Target, an HTH gntR-type domain-containing protein from Actinomycetes: MTVDLEGPEPLYEQIATVLAARIADGTYPPRRRVPSEAAICTEFNVSRPTARSAIRLLNERGLVVTVRGKGTFVKEQQSTGSSRDQIGEGGPDHT

Starting design, a 91-residue minibinder: GPGPFNVEAFPEGEEGLNEESWNYVEDRIIDQVEENPHSMSSDDVLYMAQEVARRVAKEEDTPEVRRQAREYRDDVMAFARENYGFKFADD

The site on the target had a largely nonpolar patch (P10, L11, Y12, P49), hydroxyls available for hydrogen bonding (S47, T50, S53) and a basic flank (R48, R52, R56, R68). Binder helix 3 lay over the patch and the hydroxyls through D75, F79, E82, N83 and Y84, while helix 1 faced target R52 and R56. All structures and binding outcomes here were computed, and none was tested by experiment. Each design was made from the best one so far, called the incumbent.

The first design combined Y72->Q and N83->F in helix 3. Y72 had no lasting target contact, whereas N83 lay against target P10 and Y12 and hydrogen-bonded to T50 and the backbone of L11 and Y12. Predicted binding after these changes was far weaker. No reliable bound arrangement emerged. Phenylalanine cannot replace an amide's hydrogen bonds, which made position 83 the likelier cause, though it was not changed alone.

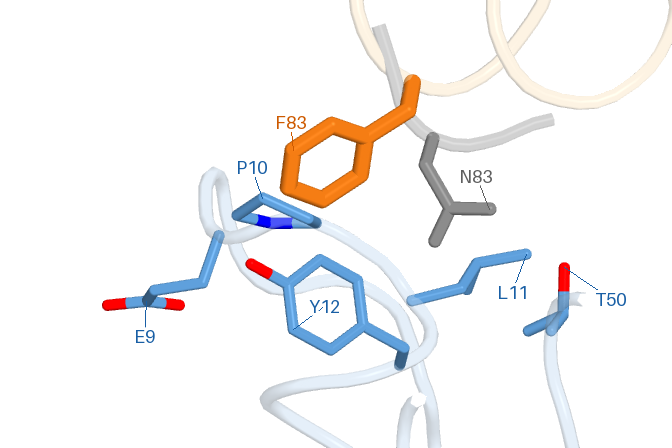
N83->F laid onto the earlier pose near target P10, L11, Y12 and T50, with the old side chain gray, the new one orange and target residues blue. These views use one predicted model apiece and draw its polar contacts as dashes; only those that persist from model to model count as bonds in the text.

N83->Y and Y84->W changed the same asparagine and its neighbor, which touched target P10 and hydrogen-bonded to Y12. Relative to the incumbent, modeled binding deteriorated sharply. Again the binder could not be placed with confidence. Two enlarged side chains may have prevented a close approach to the target backbone, and the starting design stayed.

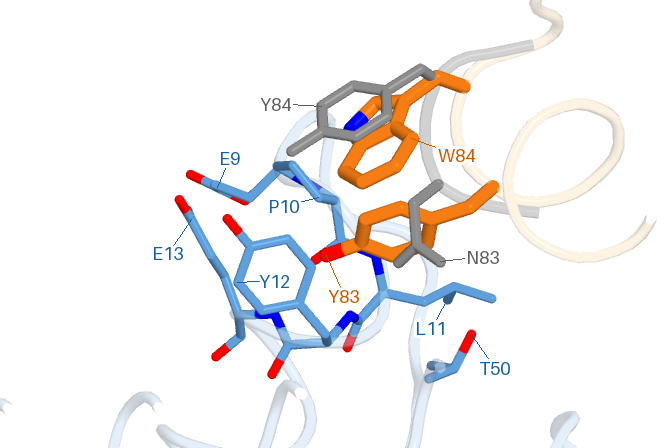
N83->Y and Y84->W laid onto the earlier pose, beside target P10, L11, Y12 and T50.

S21->E and E34->I in helix 1 came with M77->K in helix 3, all at positions without steady target contact. Grafting them onto the incumbent greatly improved its predicted grip, and all three were kept. I34 now rested against target Y12, while E21 and K77 stayed out of the interface. Binder N23 gained packing against target R52, and binder D27 formed a salt bridge to it. Target Y12 lost its packing with binder N83 and its hydrogen bond to Y84. A nonpolar partner for the tyrosine ring was a plausible source of the gain, but the credit belonged to the set.

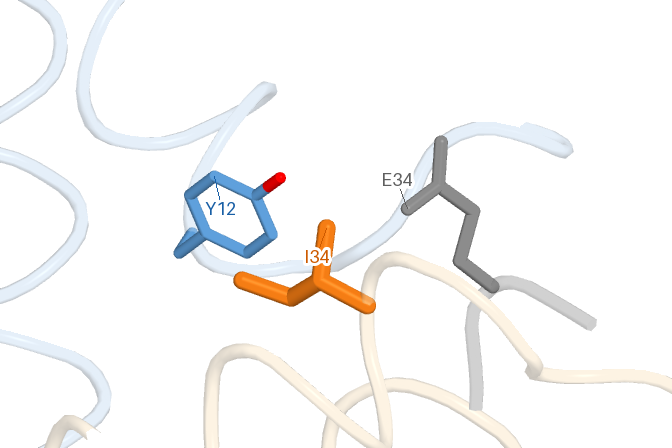
E34->I beside target Y12, with the old binder laid onto the new pose.

The next design carried N23->Y in helix 1 and S42->A in helix 2. N23 hydrogen-bonded to target R48 and R52 and leaned on R52; binder S42 had no regular partner on the target. This variant was predicted to engage the target less strongly than the incumbent did. Y23 still lay against R52 but made neither hydrogen bond, suggesting that the short amide was better placed to accept them from the arginines.

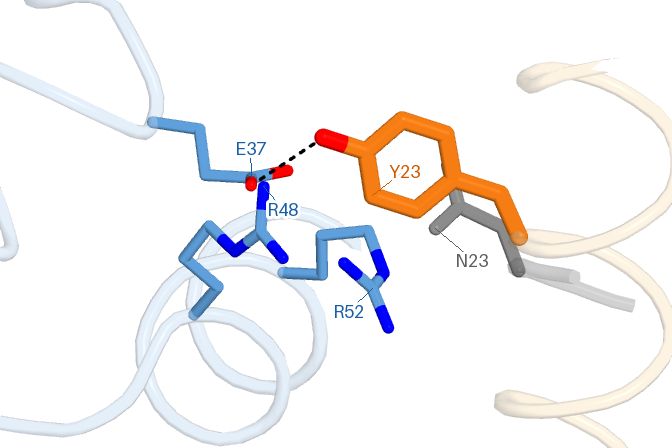
N23->Y with target E37, R48 and R52.

E19->Y and E20->Q replaced two helix 1 glutamates that formed salt bridges with target R48 and R68, respectively. Predicted affinity was essentially unaltered, and the incumbent stayed. Neither new residue held a target contact. Exposed salt bridges often yield little net energy because water solvates the separate charges well, which may have applied here.

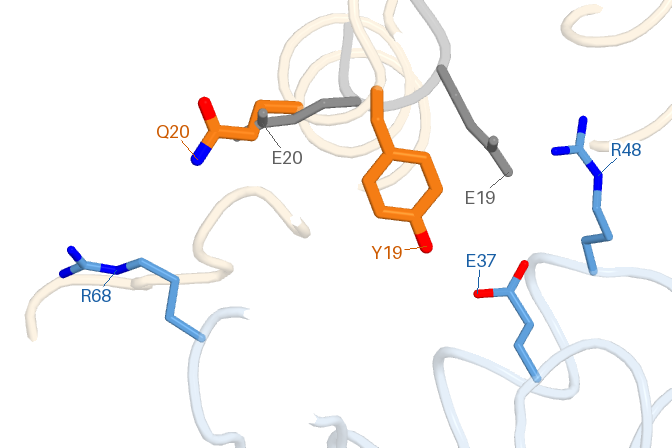
E19->Y and E20->Q with target E37, R48 and R68.

N23->Y was then made alone, replacing the amide that bonded to target R48 and R52. Computed binding after the change was weaker. The tyrosine again kept only the packing against R52. This change was therefore enough to cause a loss without S42->A, probably through the missing hydrogen bonds.

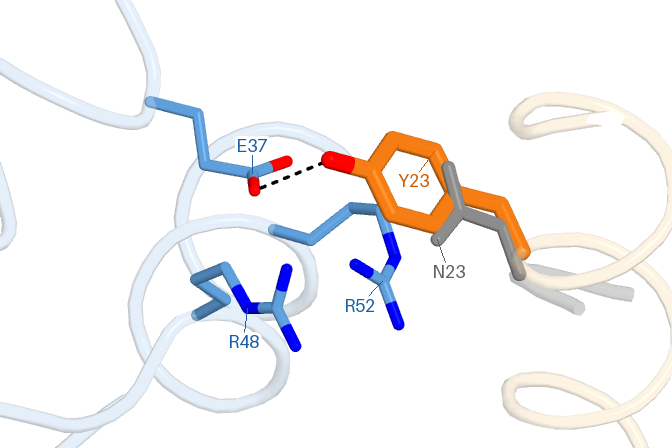
N23->Y among target E37, R48 and R52.

D27->Y and E82->Q replaced two acids. D27, in helix 1, lay against target R52 and formed salt bridges with R52 and R56. E82, in helix 3, touched target V46 and S47 and hydrogen-bonded to T50 and to both the side chain and backbone of S47. Relative to the incumbent, predicted binding deteriorated greatly. Y27 only rested against target R56, whereas Q82 kept the glutamate's contacts. The lost salt bridges were the most visible explanation, although a neutral Q82 might also have made weaker hydrogen bonds.

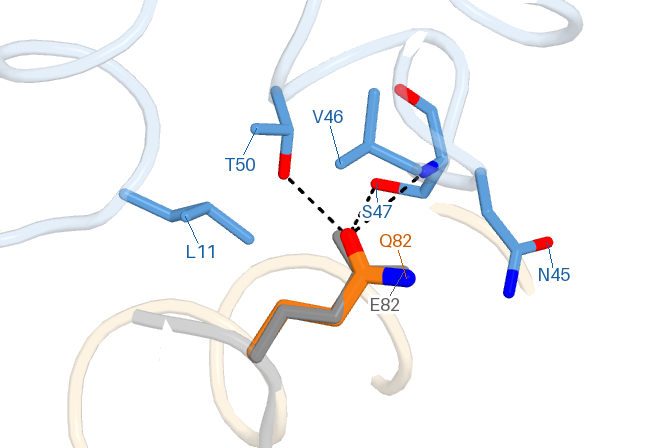
E82->Q with target L11, V46, S47 and T50.

I30->V shortened a helix 1 residue that sat against target P49, and D43->S changed a helix 2 residue outside the interface. Adding the pair improved the incumbent's modeled grip, and both were carried forward. V30 only grazed target P49, S53 and R56, and binder S43 made no steady contact. The smaller side chain may have let the helix settle more comfortably, but the contacts did not clearly explain the gain or assign it to either change.

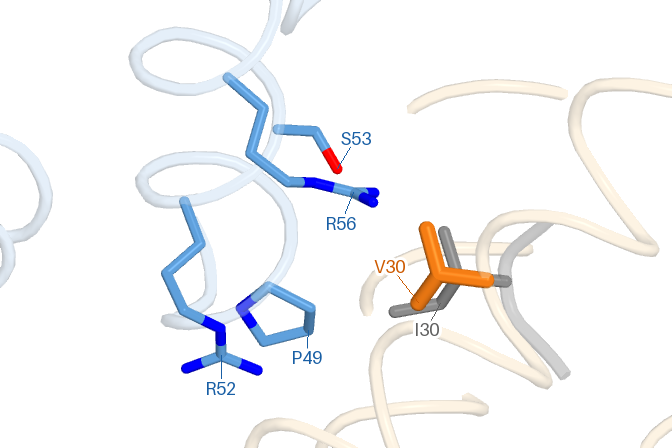
I30->V with target P49, R52, S53 and R56.

N23->Y was next paired with E26->S, one turn along helix 1. N23 touched and hydrogen-bonded to target R52, while E26 formed a salt bridge with that arginine and lay against target P49. The variant was predicted to engage the target far less strongly than the incumbent did. Y23 kept only packing, and S26 hydrogen-bonded to R52. Weakening two polar interactions with one arginine may have been costly, even though binder R28 no longer sat near the like charge of target R56.

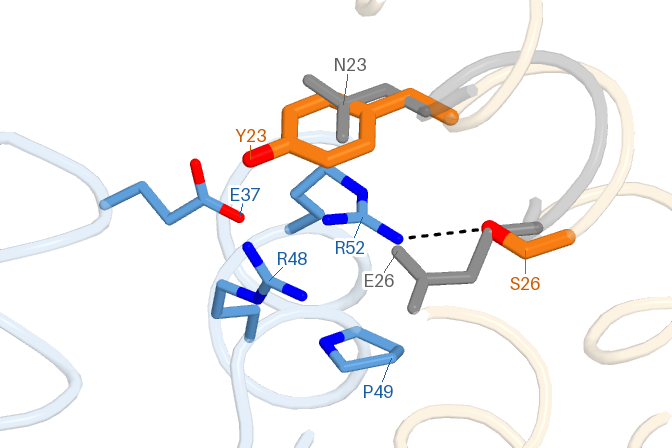
N23->Y and E26->S with target R48, P49 and R52.

F79->Y added a hydroxyl to the helix 3 ring nestled among target Y12, P49 and T50. Predicted affinity was severely compromised. Y79 kept the same neighbors, but binder I34 lost its packing with target Y12, as did binder E82 with target S47. The hydroxyl probably fitted poorly in an enclosed spot, where it would shed water without gaining a hydrogen bond.

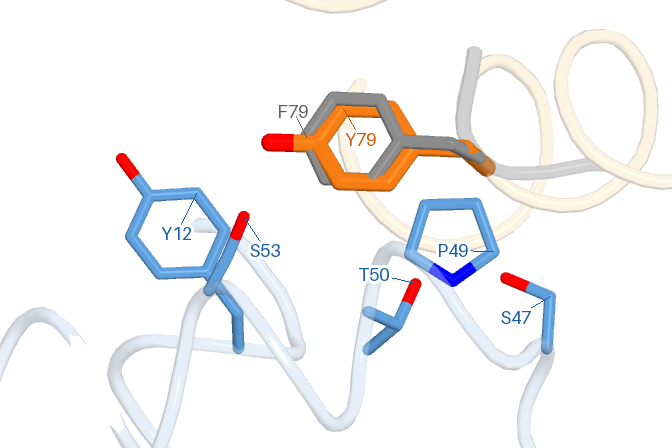
F79->Y with target Y12, S47, P49 and T50.

V30->I and I34->E restored two starting residues in helix 1. V30 had been brushing target P49, S53 and R56, and I34 had been resting on target Y12. Modeled binding after the reversal was far weaker. I30 met P49 again and E34 still touched Y12, which also regained its contacts of the starting design with binder N83 and Y84. A carboxylate was probably a poorer cover for the aromatic ring than isoleucine, though position 30 may have shared in the loss.

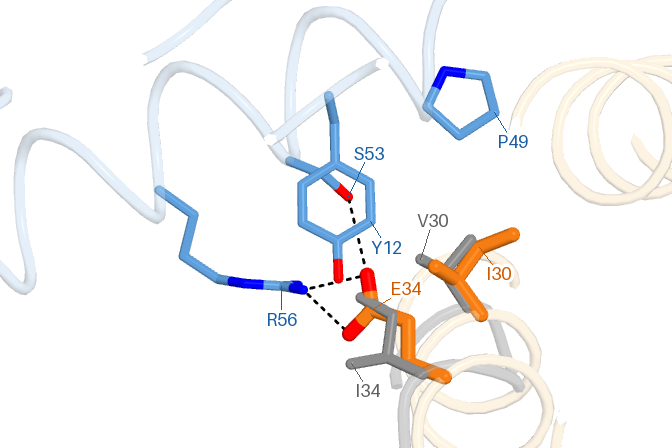
I34->E and V30->I with target Y12, P49, S53 and R56.

Another design joined E8->D, in a loop with no steady target contact, to I34->D and N83->Q. I34 covered target Y12, while N83 touched target P10 and L11 and hydrogen-bonded to T50 and the backbone of L11 and Y12. Relative to the incumbent, computed binding deteriorated sharply. The complex was too uncertain for contacts to be read. A charge beside Y12 could have been responsible, as could the extra methylene of glutamine carrying the amide past its partners.

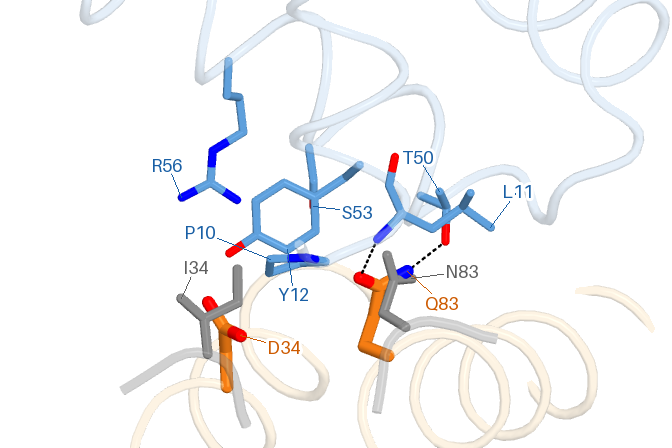
N83->Q and I34->D with target P10, L11, Y12 and T50.

I34->P came with V56->T in helix 2 and D61->G in a loop. Of the old residues, only I34 touched the target, at Y12. Grafting these changes onto the incumbent greatly loosened its predicted grip. No dependable bound structure resulted. Proline lacks a backbone NH and may have distorted helix 1, although the other two changes could also have unsettled the fold.

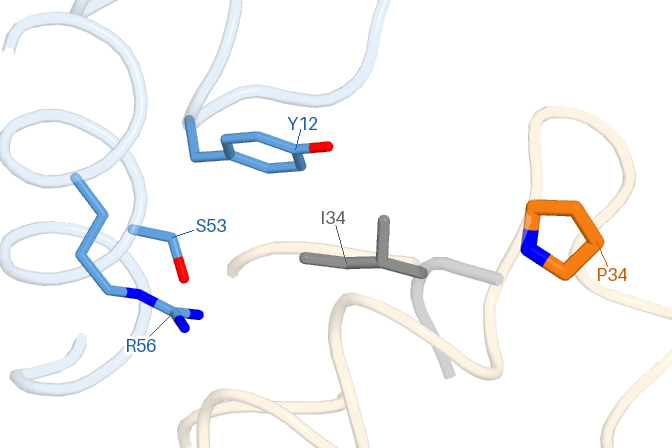
I34->P laid onto the earlier pose, near target Y12, S53 and R56.

E26->S was combined with S42->A in helix 2 and R66->K in helix 3. E26 lay against target P49 and paired with R52, while the other two had no persistent target contact. In the prediction, this variant engaged the target about as strongly as the incumbent did, and it was not kept. S26 hydrogen-bonded to R52, perhaps making up for the salt bridge, and A42 and K66 remained outside the interface.

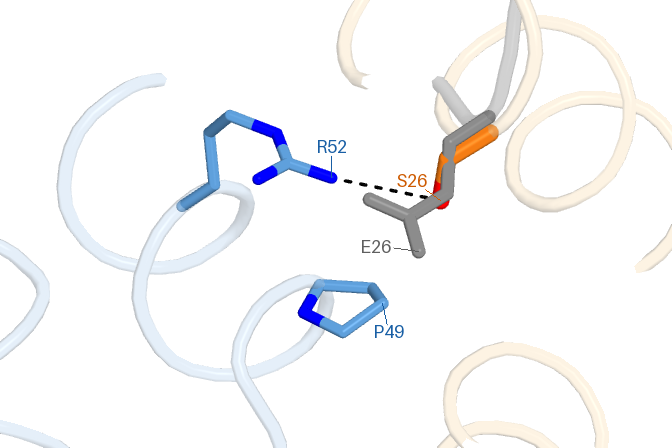
E26->S with target P49 and R52.

F79->S removed the ring that sat among target Y12, P49 and T50. Expected affinity was heavily compromised. S79 still touched P49 and made hydrogen bonds to T50 and, through backbone, to target S47. However, binder I34 lost contact with target Y12, and binder D31 lost its salt bridge to target R56. The new polar contacts apparently could not replace the nonpolar surface that phenylalanine buried.

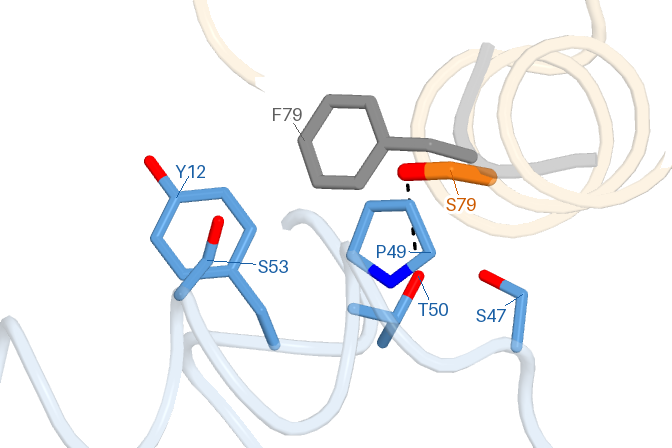
F79->S with target Y12, S47, P49 and T50.

E26->S was then made alone, replacing the glutamate that touched target P49 and formed a salt bridge with R52. Predicted binding after the change was stronger, and this design became the incumbent. S26 made only glancing contact with P49 and R52, while binder E71 in helix 3 gained packing against target R48. Less bulk may have allowed a better seating. The benefit depended on context, since it had not appeared alongside N23->Y or alongside S42->A and R66->K, and the contacts did not explain the latter case.

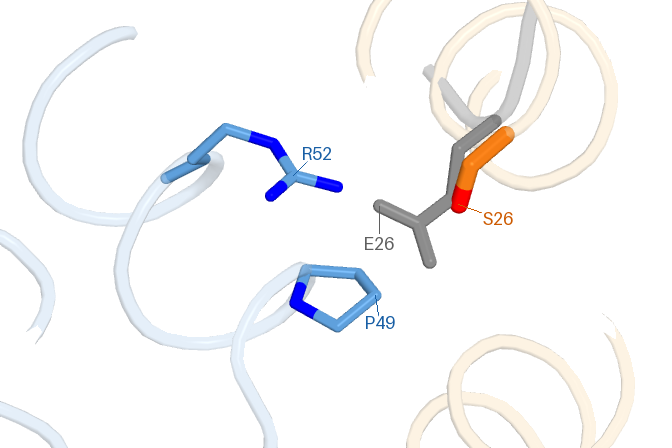
E26->S beside target P49 and R52.

Y84->M replaced the helix 3 tyrosine that lay against target P10 and Y12. Relative to the incumbent, modeled binding deteriorated greatly. M84 found no lasting contact, and the salt bridge from binder E20 to target R68 also disappeared. A flat, rigid ring probably suited the proline and tyrosine surfaces better than a flexible chain did.

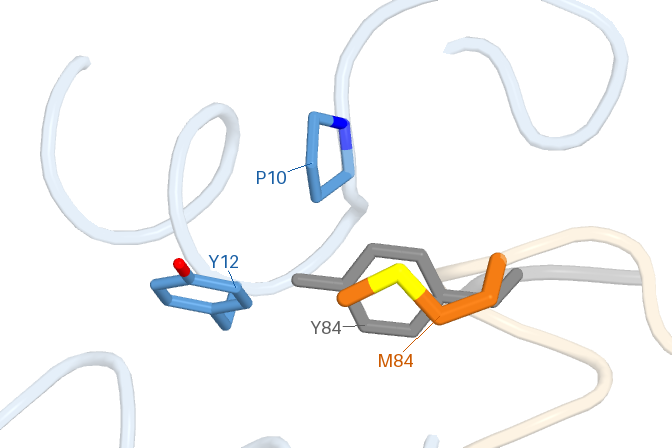
Y84->M with target P10 and Y12.

N23->F changed the asparagine that touched and hydrogen-bonded to target R52. Placing it in the incumbent greatly loosened the predicted grip. F23 stayed against R52 but could not form the hydrogen bond. Together with the tyrosine designs, this suggested that an aromatic ring was no substitute for a small polar group at this position.

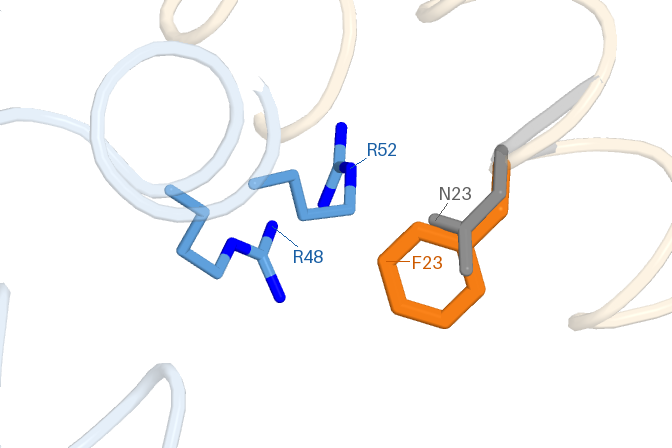
N23->F near target R48 and R52, with the old binder laid onto the new pose.

F79->Y was repeated on the incumbent carrying S26, where F79 still touched target Y12, P49 and T50. The variant was predicted to engage the target far less strongly. Y79 retained those neighbors, while binder E71 lost its packing against target R48. A large loss in both backgrounds supported the inference that this spot did not accommodate the added hydroxyl.

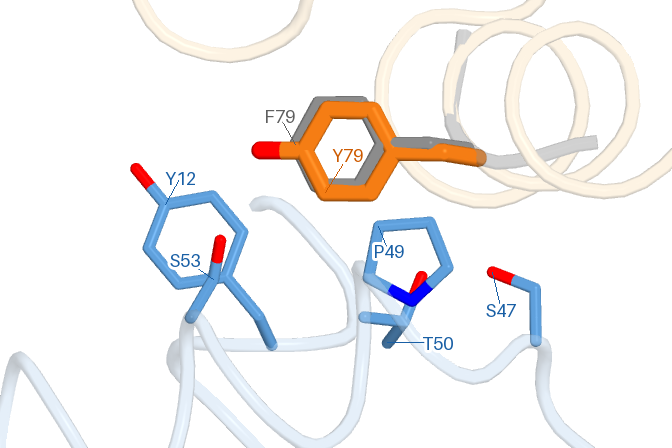
F79->Y among target Y12, S47, P49 and T50.

The best design overall carried S21->E, E26->S, I30->V, E34->I, D43->S and M77->K. Its interface was modeled with confidence, and its predicted binding was far better than that of the starting design.

Final sequence: GPGPFNVEAFPEGEEGLNEEEWNYVSDRIVDQVIENPHSMSSSDVLYMAQEVARRVAKEEDTPEVRRQAREYRDDVKAFARENYGFKFADD

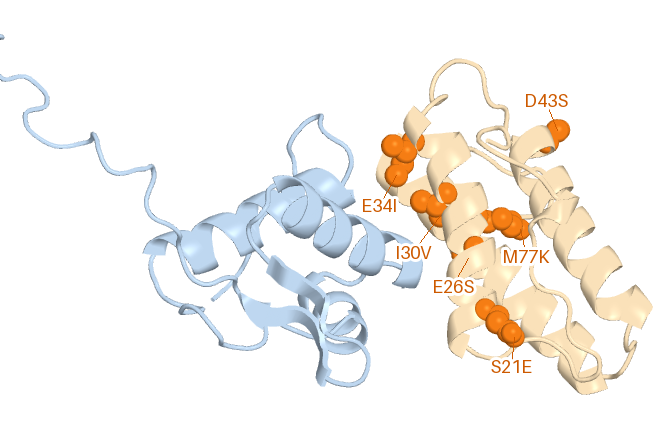
The whole final complex, with the target pale blue, the binder pale orange and the side chains that differ from the start as orange spheres.

The predictions favored a binder that covered target P10, Y12 and P49 with closely fitting, largely nonpolar side chains: phenylalanine at 79, tyrosine at 84 and isoleucine at 34. Beside these, they favored asparagine at 83 to meet the backbone of target L11 and Y12, and the best design kept glutamate at 82 for target S47 and T50. Along the basic flank, they favored the small amide N23 and the acid D27 facing target R52, with a small residue at binder 26 and possibly at 30. Binder D31 paired with target R56, and binder E71 and D75 with target R48, although those acids were never varied. The evidence was most direct for positions 23, 26, 79 and 84, which were changed singly; 27, 30, 34, 82 and 83 were changed only alongside others.

The predictions disfavored aromatics at 23, tyrosine or serine at 79 and methionine at 84. They also went against every design that replaced N83, exchanged I34 for an acid or proline, or neutralized D27 and E82 together. Not every salt bridge appeared necessary: those from E19 and E20 were given up with little predicted effect, and the one from E26 with a predicted gain.